Researcher: The surface this antibody Fv covers consists of two helical stretches and their adjoining loops, rich in charged residues, on an RNA-binding protein from unclassified Candidatus Omnitrophota.

The target is: MKKKATPISEVLKSVFTELENRKLSSQEEIEGLWKSLVGEAGFKHSRPKSLKKNVLTVSVDSSTWMQELAMRKRQLLKGLKRDLGKDRISEIQFRIGEF

The starting binder is: VH: EVQLQQSGAELVKPGASVKLSCTASGFDITYQFIHWVKQRPEQGLEWIGRIFPLNGRTKYDPKFQGKATITADTSSNTAYLQLSSLTSEDTAVYYCARGMQLHYWGQGTTLTVSS VL: DIVLTQSQKFMSTSVGDRVSVTCKASQNIRSNLAWYQQKPGQSPKALIYSASDRYSGVPDRFTGSGSGTDFTLTISNVQSEDLAEYFCQQNKELPFTFGGGTKLEIK

A model of the two together, with the target as the first chain:
């Protein structure tokens, strides 16, 4: 099979992939850790959306589930600090939203 | 109880390939990083790489690129380390470990590469 | 790569003493440091994460301290079962790297 000539876009993608290889966690990997902490039911009703300035923003699809997860906030934060490192996360913010 | 059970000792010839296994109990590997670490008496502990089985994404120390291949089978709750083109430098104990912080470790698998 | 240096390869102590194992990072890693204990013939056991936080089940005589580049594992009231090699490990960035280890002997 003949490969296409290597375009400039493929070279730039390779450089970005190399830079990302040093990144400790991706958004998908944070999502998986979240699922392991909240369980199957919690994951059906919540999703981490961003981690900025050490604050994990989590969208929750109902006020009932927001209350449920908020009651577990301290425990969830402890698990996140253990798995991500305490320098990388300091707080969880829950917001109602679709995902 | 969280456990990582590794496959038994291997004696292989130079040039061959080997596939080591690490089976988890007490947790679902799908949502955890699984790492592989090499230990030799004079070179200490060396991180080989990791996999996040949910999406199959791997990351490797560049020193092991082309030598090591990490895979996982979520249905059997097992991670694998394949080592290719074996040389005497690959003789070591290989550990699997779970978590971003390498919290839980398997018991290790001794690999001996000898002619 | 981030280099971790444990300047003491061997340390000797007695039961009941306090001993400190040091680890120096080649660049600022904030608190992204873990400590492991490896007893003879065994796999590593995690003791400390995030420089100072003990894993569940780890005796409180093991204390991690430091940040930035200088880190210390202190073992107070040393027990005979603390005979082991102790490693630091950074998880600030990939590839993760380990210190060379410090072997603790009990007189």
């Amino acid at each position: 099979m003949k490969k296409k000539a290597t375009p400039i876009s493929e070279v730039l993608k390779s450089v970005f992939t190399e830079l990302e290889n040093r990144k400790l966690s991706s958004q998908e990997e944070i999502e998986g850790l979240w699922k392991s902490l909240v369980g199957e039911a919690g994951f059906k009703h919540s999703r981490p959306k961003s981690l900025k300035k050490n604050v994990l923003t989590v969208s929750v699809d109902s006020s009932t589930w927001m209350q449920e997860l908020a009651m577990r906030k301290r425990q969830l934060l402890k698990g996140l600090k253990r798995d991500l490192g305490k320098d990388r996360i300091s707080e969880i913010q829950f917001r109602i939203g679709e995902f | 109880e969280v456990q990582l059970q590794q496959s038994g000792a291997e004696l292989v010839k130079p040039g061959a390939s080997v596939k080591l296994s690490c089976t988890a109990s007490g947790f679902d590997i799908t949502y955890q990083f699984i790492h592989w670490v090499k230990q030799r008496p004079e070179q200490g502990l060396e991180w080989i790489g990791r996999i996040f089985p949910l999406n199959g994404r791997t990351k490797y120390d560049p020193k092991f690129q082309g030598k090591a291949t990490i895979t996982a089978d979520t249905s059997s709750n097992t991670a694998y380390l394949q080592l290719s083109s074996l040389t005497s430098e690959d003789t070591a104990v290989y550990y699997c470990a779970r978590g971003m912080q390498l919290h839980y470790w398997g018991q290790g698998t001794t690999l001996t590469v000898s002619s | 790569d981030i280099v971790l240096t444990q300047s003491q390869k061997f340390m000797s102590t007695s039961v009941g003493d306090r001993v400190s194992v040091t680890c120096k990072a080649s660049q600022n890693i904030r608190s992204n440091l873990a400590w492991y204990q490896q007893k003879p013939g065994q796999s590593p056991k995690a003791l400390i994460y995030s420089a100072s936080d003990r894993y569940s089940g780890v005796p409180d005589r093991f204390t991690g301290s430091g940040s930035g580049t200088d880190f210390t594992l202190t073992i107070s009231n040393v027990q005979s079962e603390d005979l082991a090699e102790y490693f630091c490990q950074q998880n600030k960035e990939l590839p993760f790297t380990f210190g060379g280890g410090t072997k603790l002997e009990i007189k």

Modeller: Every verdict on binding, like every structure here, comes from computation rather than measurement. Numbering is sequential along each chain. Binder residues carry VH or VL, and all others belong to the target. The parent sequence is the best design so far.

Researcher: VH Phe33 rests against Glu29. Does VH Phe33→His weaken or strengthen the grip?

Modeller: It strengthens the predicted grip, and this becomes the parent sequence. Histidine keeps the packing and adds a hydrogen bond to Glu29, which probably helps. VH Phe52 and VH Met100 also gain packing contacts.

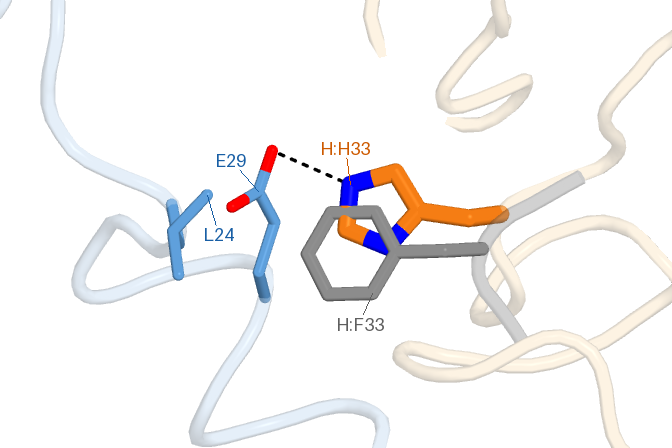
VH Phe33→His near Leu24 and Glu29, with the old side chain gray, the new one orange and target residues blue. Throughout, dashed lines are the polar contacts of just the one model drawn; the text counts only contacts that most of the models share.

Researcher: VL Ser50 packs against Lys86 with a backbone hydrogen bond, and VL Asp53 salt-bridges that lysine. Tell me whether VL Ser50→Asp with VL Asp53→Asn affects binding.

Modeller: It seems to: predicted binding weakens greatly, and no reliable pose emerges. Moving the negative charge may cost the bridge, though neither swap is isolated.

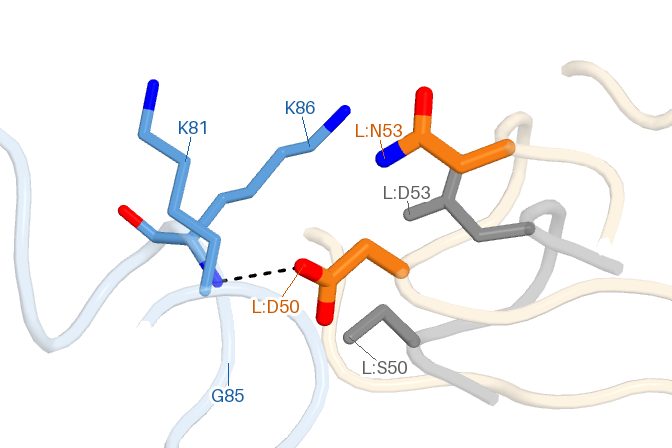
VL Ser50→Asp and VL Asp53→Asn near Lys81, Gly85 and Lys86.

Researcher: VL Leu94 lies against Leu24. Is binding preserved with VL Leu94→Trp?

Modeller: No, it is predicted to fall sharply, with no dependable placement. Tryptophan may be too bulky here.

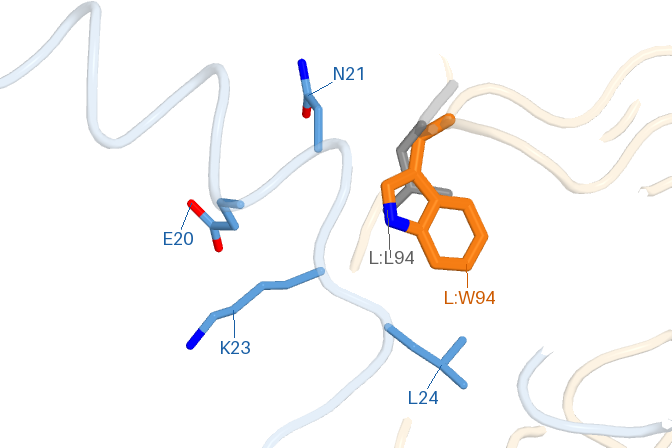
VL Leu94→Trp near Lys23 and Leu24.

Researcher: VH Met100 touches Glu29, Leu33 and Leu84, while VL Arg30 salt-bridges Asp87. True or false: VH Met100→Trp with VL Arg30→Lys strengthens binding.

Modeller: True, computed binding improves, and both swaps carry forward. Tryptophan additionally reaches Ile30 and Asp83, while lysine touches Asp87 without the bridge. Some contacts with Leu24 and Lys86 disappear. The broad ring plausibly fills the space between the helices better, but the credit belongs to the pair.

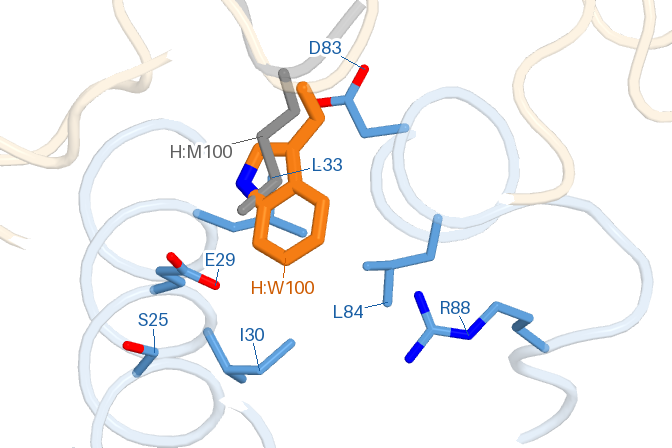
VH Met100→Trp near Glu29, Ile30, Leu33, Asp83 and Leu84.

Researcher: VH Tyr31 touches Gly32 and Lys35, VH Trp100 spans both helices, and VL Ser50 meets Lys86. Do VH Tyr31→Phe, VH Trp100→Leu and VL Ser50→Gln loosen or tighten the grip?

Modeller: They loosen the modelled grip severely, leaving the pose uncertain. Leucine may underfill the space between the helices, although either other swap could contribute.

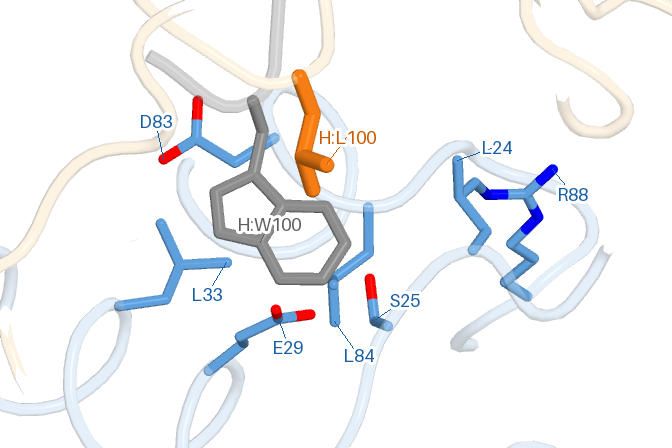
VH Trp100→Leu near Glu29, Leu33 and Leu84.

Researcher: VH Arg57 salt-bridges Glu20 and hydrogen-bonds to Ser25, VH Trp100 contacts both helices, and VL Asn32 hydrogen-bonds to Asp87. Tell me whether VH Arg57→Lys, VH Trp100→Phe and VL Asn32→Phe affect binding.

Modeller: They don't appear to in the prediction, so the parent sequence stays. The pose shifts, VH Lys57 has no stable partner, and VH Phe100 misses Ile30. VL Phe32 packs against Gly85, Asp87 and Arg88, perhaps compensating.

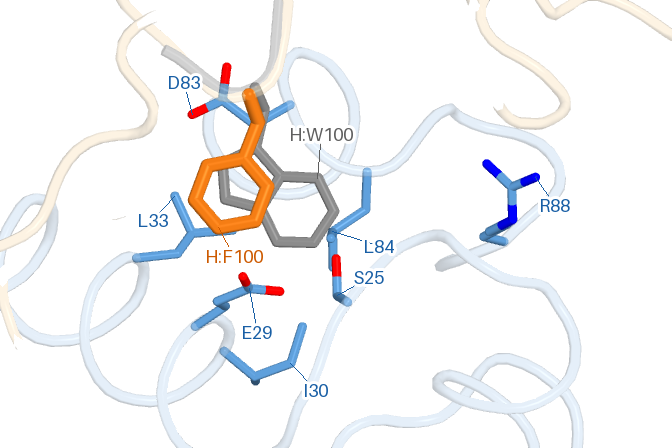
VH Trp100→Phe near Ile30, Leu33 and Leu84.

Researcher: VH Tyr31 touches Gly32 and Lys35, VH His33 hydrogen-bonds to Glu29, and VL Ser52 grazes Lys86. Is binding preserved with VH Tyr31→Arg, VH His33→Phe and VL Ser52→Asp?

Modeller: Predicted binding is preserved and improved, so all three enter the parent sequence. VH Arg31 salt-bridges Glu31 and touches Gly32 and Phe43, though it sits near the positive Lys35. VL Asp52 bridges to Lys86, and VH Arg57 to Glu29. These charge pairs probably outweigh the hydrogen bond lost as VH Phe33 returns to packing alone.

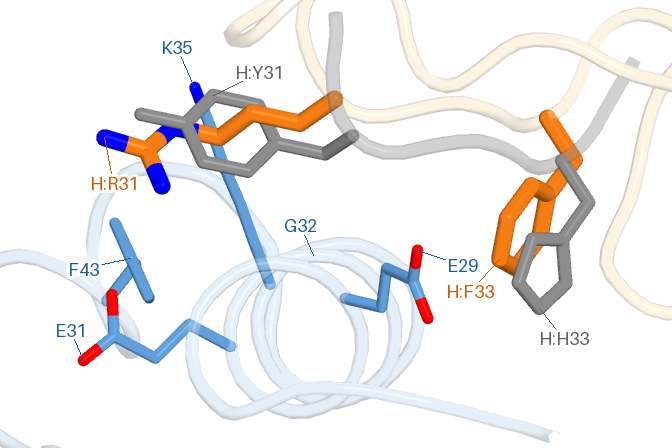
VH Tyr31→Arg and VH His33→Phe near Glu29, Glu31, Lys35 and Phe43.

Researcher: The framework residue VL Tyr49 leans on Arg82. True or false: VL Tyr49→Gly strengthens binding.

Modeller: False; modelled binding gets weaker. Glycine makes no lasting contact, and VL Asp53 loses its bridge to Lys86. VL Tyr55 now meets Arg82, but apparently cannot replace the missing ring.

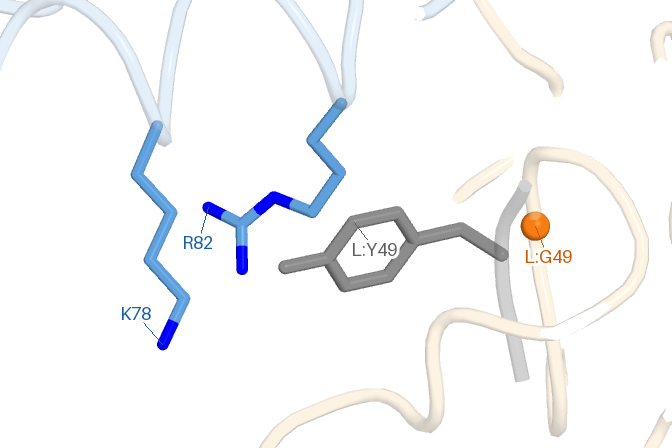
VL Tyr49→Gly near Lys78 and Arg82.

Researcher: VH Phe33 touches Glu29, and VH Gln101 packs against Asp83 and hydrogen-bonds to its backbone. Do VH Phe33→Leu and VH Gln101→Trp weaken or strengthen the grip?

Modeller: They weaken the predicted grip greatly, and no trustworthy pose results. Tryptophan may crowd the helix end and forfeit the hydrogen bond, but leucine could also matter.

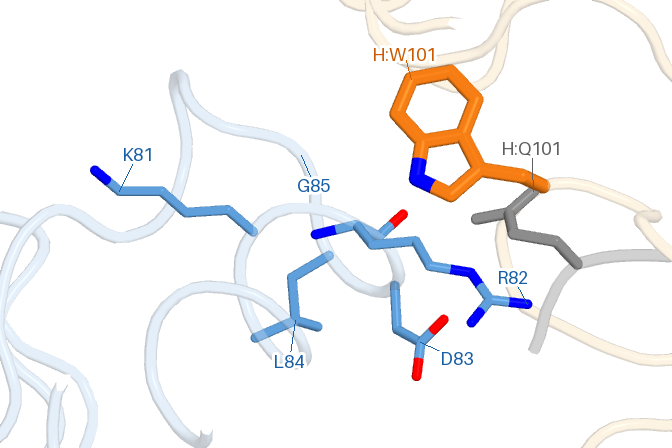
VH Gln101→Trp near Arg82, Asp83 and Leu84.

Researcher: VH Arg31 pairs with Glu31, VH Phe33 touches Glu29, and VL Ser50 holds Lys86. Tell me whether VH Arg31→Gln, VH Phe33→Leu and VL Ser50→Phe affect binding.

Modeller: They seem to: computed binding drops steeply. Glutamine only brushes the helix, leucine still meets Glu29, and phenylalanine touches Arg82, Gly85 and Lys86 without the backbone hydrogen bond. Losing that bond and the Glu31 bridge may outweigh new bridges elsewhere.

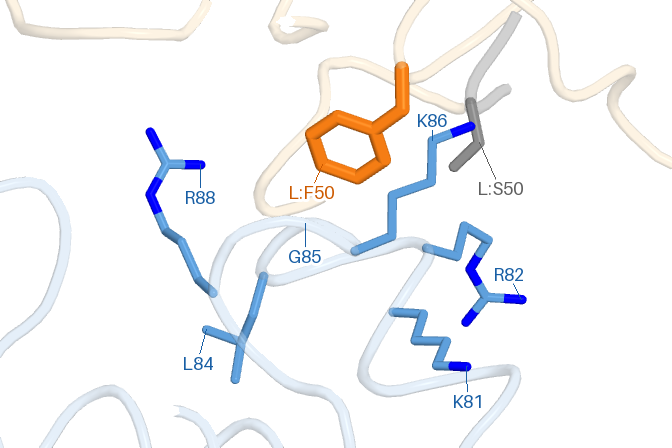
VL Ser50→Phe near Arg82, Gly85 and Lys86.

Researcher: VL Lys92 makes a backbone hydrogen bond to Arg88. Is binding preserved with VL Lys92→His?

Modeller: Yes, predicted binding is essentially preserved, and the parent sequence stays. Histidine just skims Arg22 and Lys23, and the bond is gone, suggesting it contributes little.

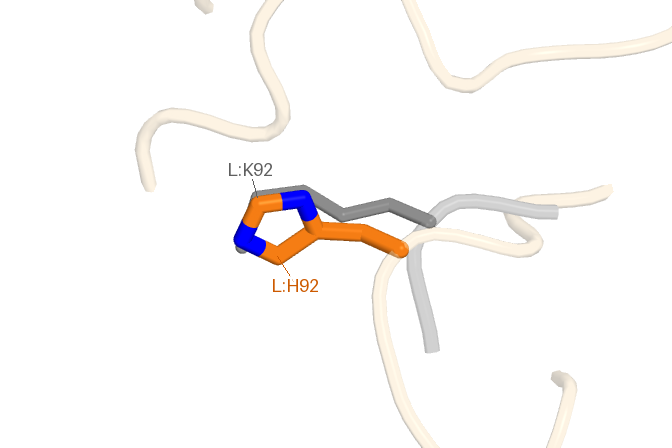
VL Lys92→His, with no target residue close enough to draw.

Researcher: VL Glu93 has no steady partner in the parent sequence. True or false: VL Glu93→Ile strengthens binding.

Modeller: False; expected binding is essentially unchanged, and the swap is not kept. Isoleucine finds no partner either, which probably explains this.

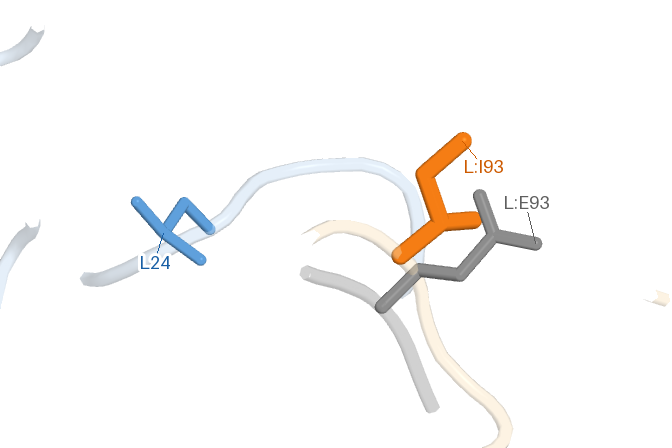
VL Glu93→Ile near Leu24.

Researcher: VH Arg57 salt-bridges Glu29, VL Tyr49 touches Arg82, and VL Ser50 holds Lys86. Do VH Arg57→Ser, VL Tyr49→Trp and VL Ser50→Asp weaken or strengthen the grip?

Modeller: They weaken the computed grip drastically, and the binder cannot be placed reliably. A lost bridge or crowding near Lys86 could be responsible.

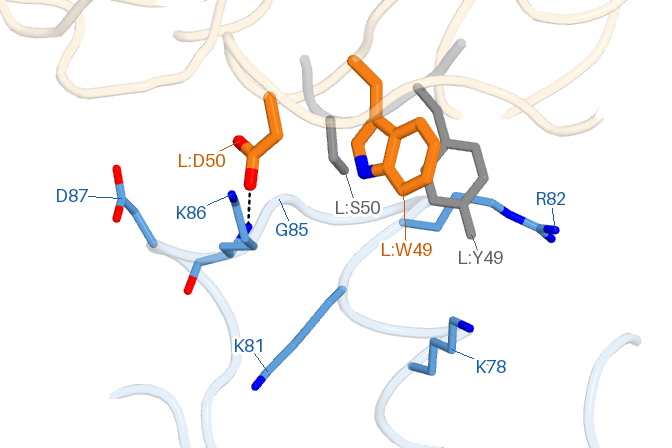
VL Ser50→Asp and VL Tyr49→Trp near Arg82 and Lys86.

Researcher: VL Ser31 scarcely reaches Lys86. Tell me whether VL Ser31→Ile affects binding.

Modeller: It seems to: predicted binding weakens. Isoleucine packs against Lys86, but VL Ser50 loses its packing there, as does VL Lys30 at Asp87. The branched side chain may displace its neighbours.

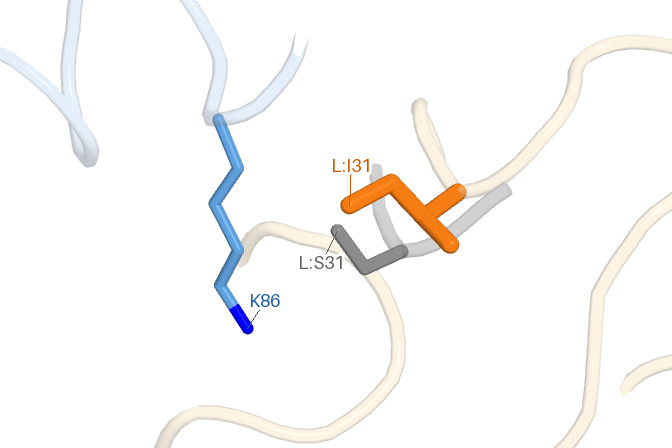
VL Ser31→Ile near Lys86.

Researcher: VH Phe52 covers Glu28 and Glu29, and VH Leu54 touches Glu28. Is binding preserved with VH Phe52→Pro and VH Leu54→Trp?

Modeller: No, modelled binding is greatly reduced. Proline loses steady contact, tryptophan meets Gly32, and the pose shifts, with VH Arg31 losing Glu31 and Phe43. Although other bridges form, the phenylalanine ring may be needed to seat this helix.

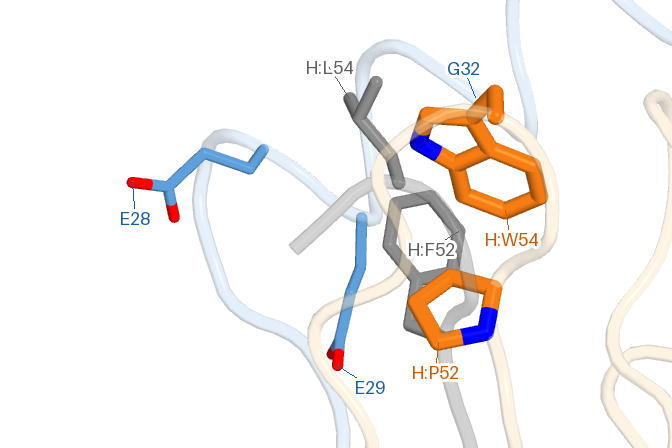
VH Leu54→Trp and VH Phe52→Pro near Glu28, Glu29 and Gly32.

Researcher: VH Phe52 lies over those two glutamates, and VH Gln101 bonds to the Asp83 backbone. True or false: VH Phe52→Leu with VH Gln101→Thr strengthens binding.

Modeller: False; predicted binding gets far weaker, with no convincing pose. Either smaller side chain may fall short of its partners.

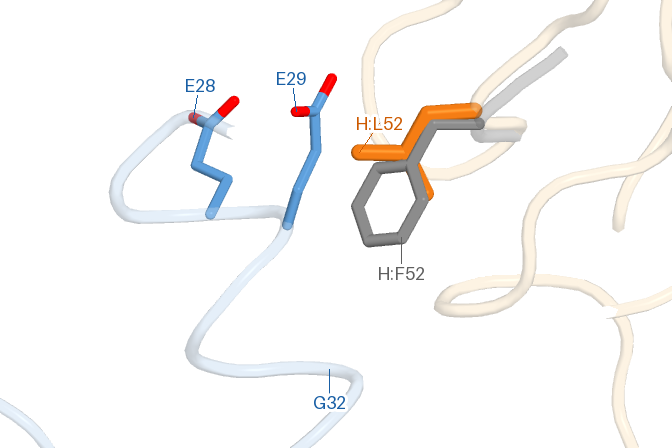
VH Phe52→Leu near Glu28, Glu29 and Gly32.

Researcher: VH Phe33 rests on Glu29, while VH Arg50 only grazes Leu24 and Glu29. Do VH Phe33→Lys and VH Arg50→Tyr weaken or strengthen the grip?

Modeller: Neither, the predicted grip is essentially unchanged, so the parent sequence stays. Both pack against Glu29, lysine adding a salt bridge and tyrosine a hydrogen bond, while VH Asn55 loses packing against Glu28. The cost of burying polar groups may cancel the gains.

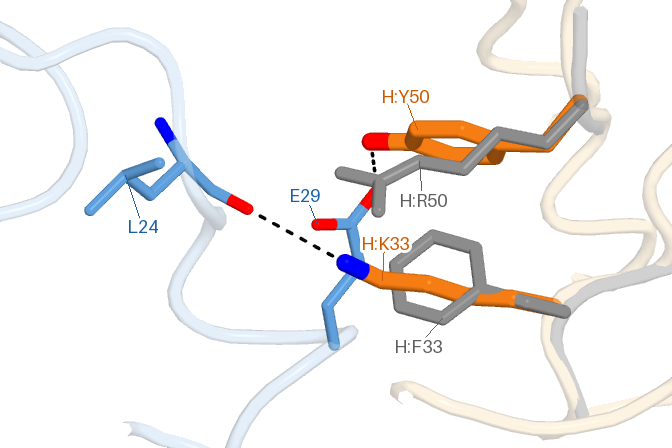
VH Phe33→Lys and VH Arg50→Tyr near Leu24 and Glu29.

Researcher: Which design is best overall?

Modeller: The one carrying VH Tyr31→Arg, VH Met100→Trp, VL Arg30→Lys and VL Ser52→Asp. It is predicted to bind far better than the start, with moderate confidence in its interface.

Its sequence is: VH: EVQLQQSGAELVKPGASVKLSCTASGFDITRQFIHWVKQRPEQGLEWIGRIFPLNGRTKYDPKFQGKATITADTSSNTAYLQLSSLTSEDTAVYYCARGWQLHYWGQGTTLTVSS VL: DIVLTQSQKFMSTSVGDRVSVTCKASQNIKSNLAWYQQKPGQSPKALIYSADDRYSGVPDRFTGSGSGTDFTLTISNVQSEDLAEYFCQQNKELPFTFGGGTKLEIK

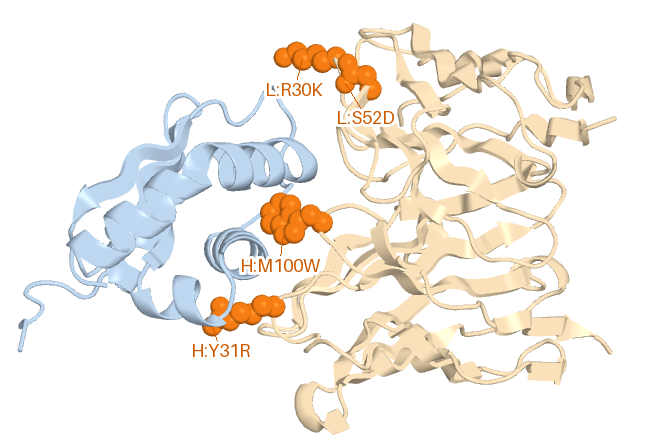
The whole final complex, with the target pale blue, the binder pale orange and side chains that differ from the start as orange spheres.

Researcher: What does this target want from a binder?

Modeller: The predictions favor aromatic packing flanked by matching charges. VH Trp100 spans both helices, VH Phe52 covers Glu28 and Glu29, and VL Tyr49 supports Arg82. The positive VH Arg31, VH Arg57 and VL Lys30 meet Glu31, Glu29 and Asp87 respectively, while the negative VL Asp52 and VL Asp53 share Lys86. VH Gln101 supplies a hydrogen bond to the Asp83 backbone. At VH position 33, histidine is favored as a lone swap, although the best design has phenylalanine.

They disfavor removing the VL Tyr49 ring or adding bulk at VL Ser31 or VL Leu94. Every design replacing VL Ser50, VH Phe52 or VH Gln101 also fares far worse. Those swaps always come with others, so the case is less certain, but the predictions favor keeping the small serine, the aromatic ring and the polar amide.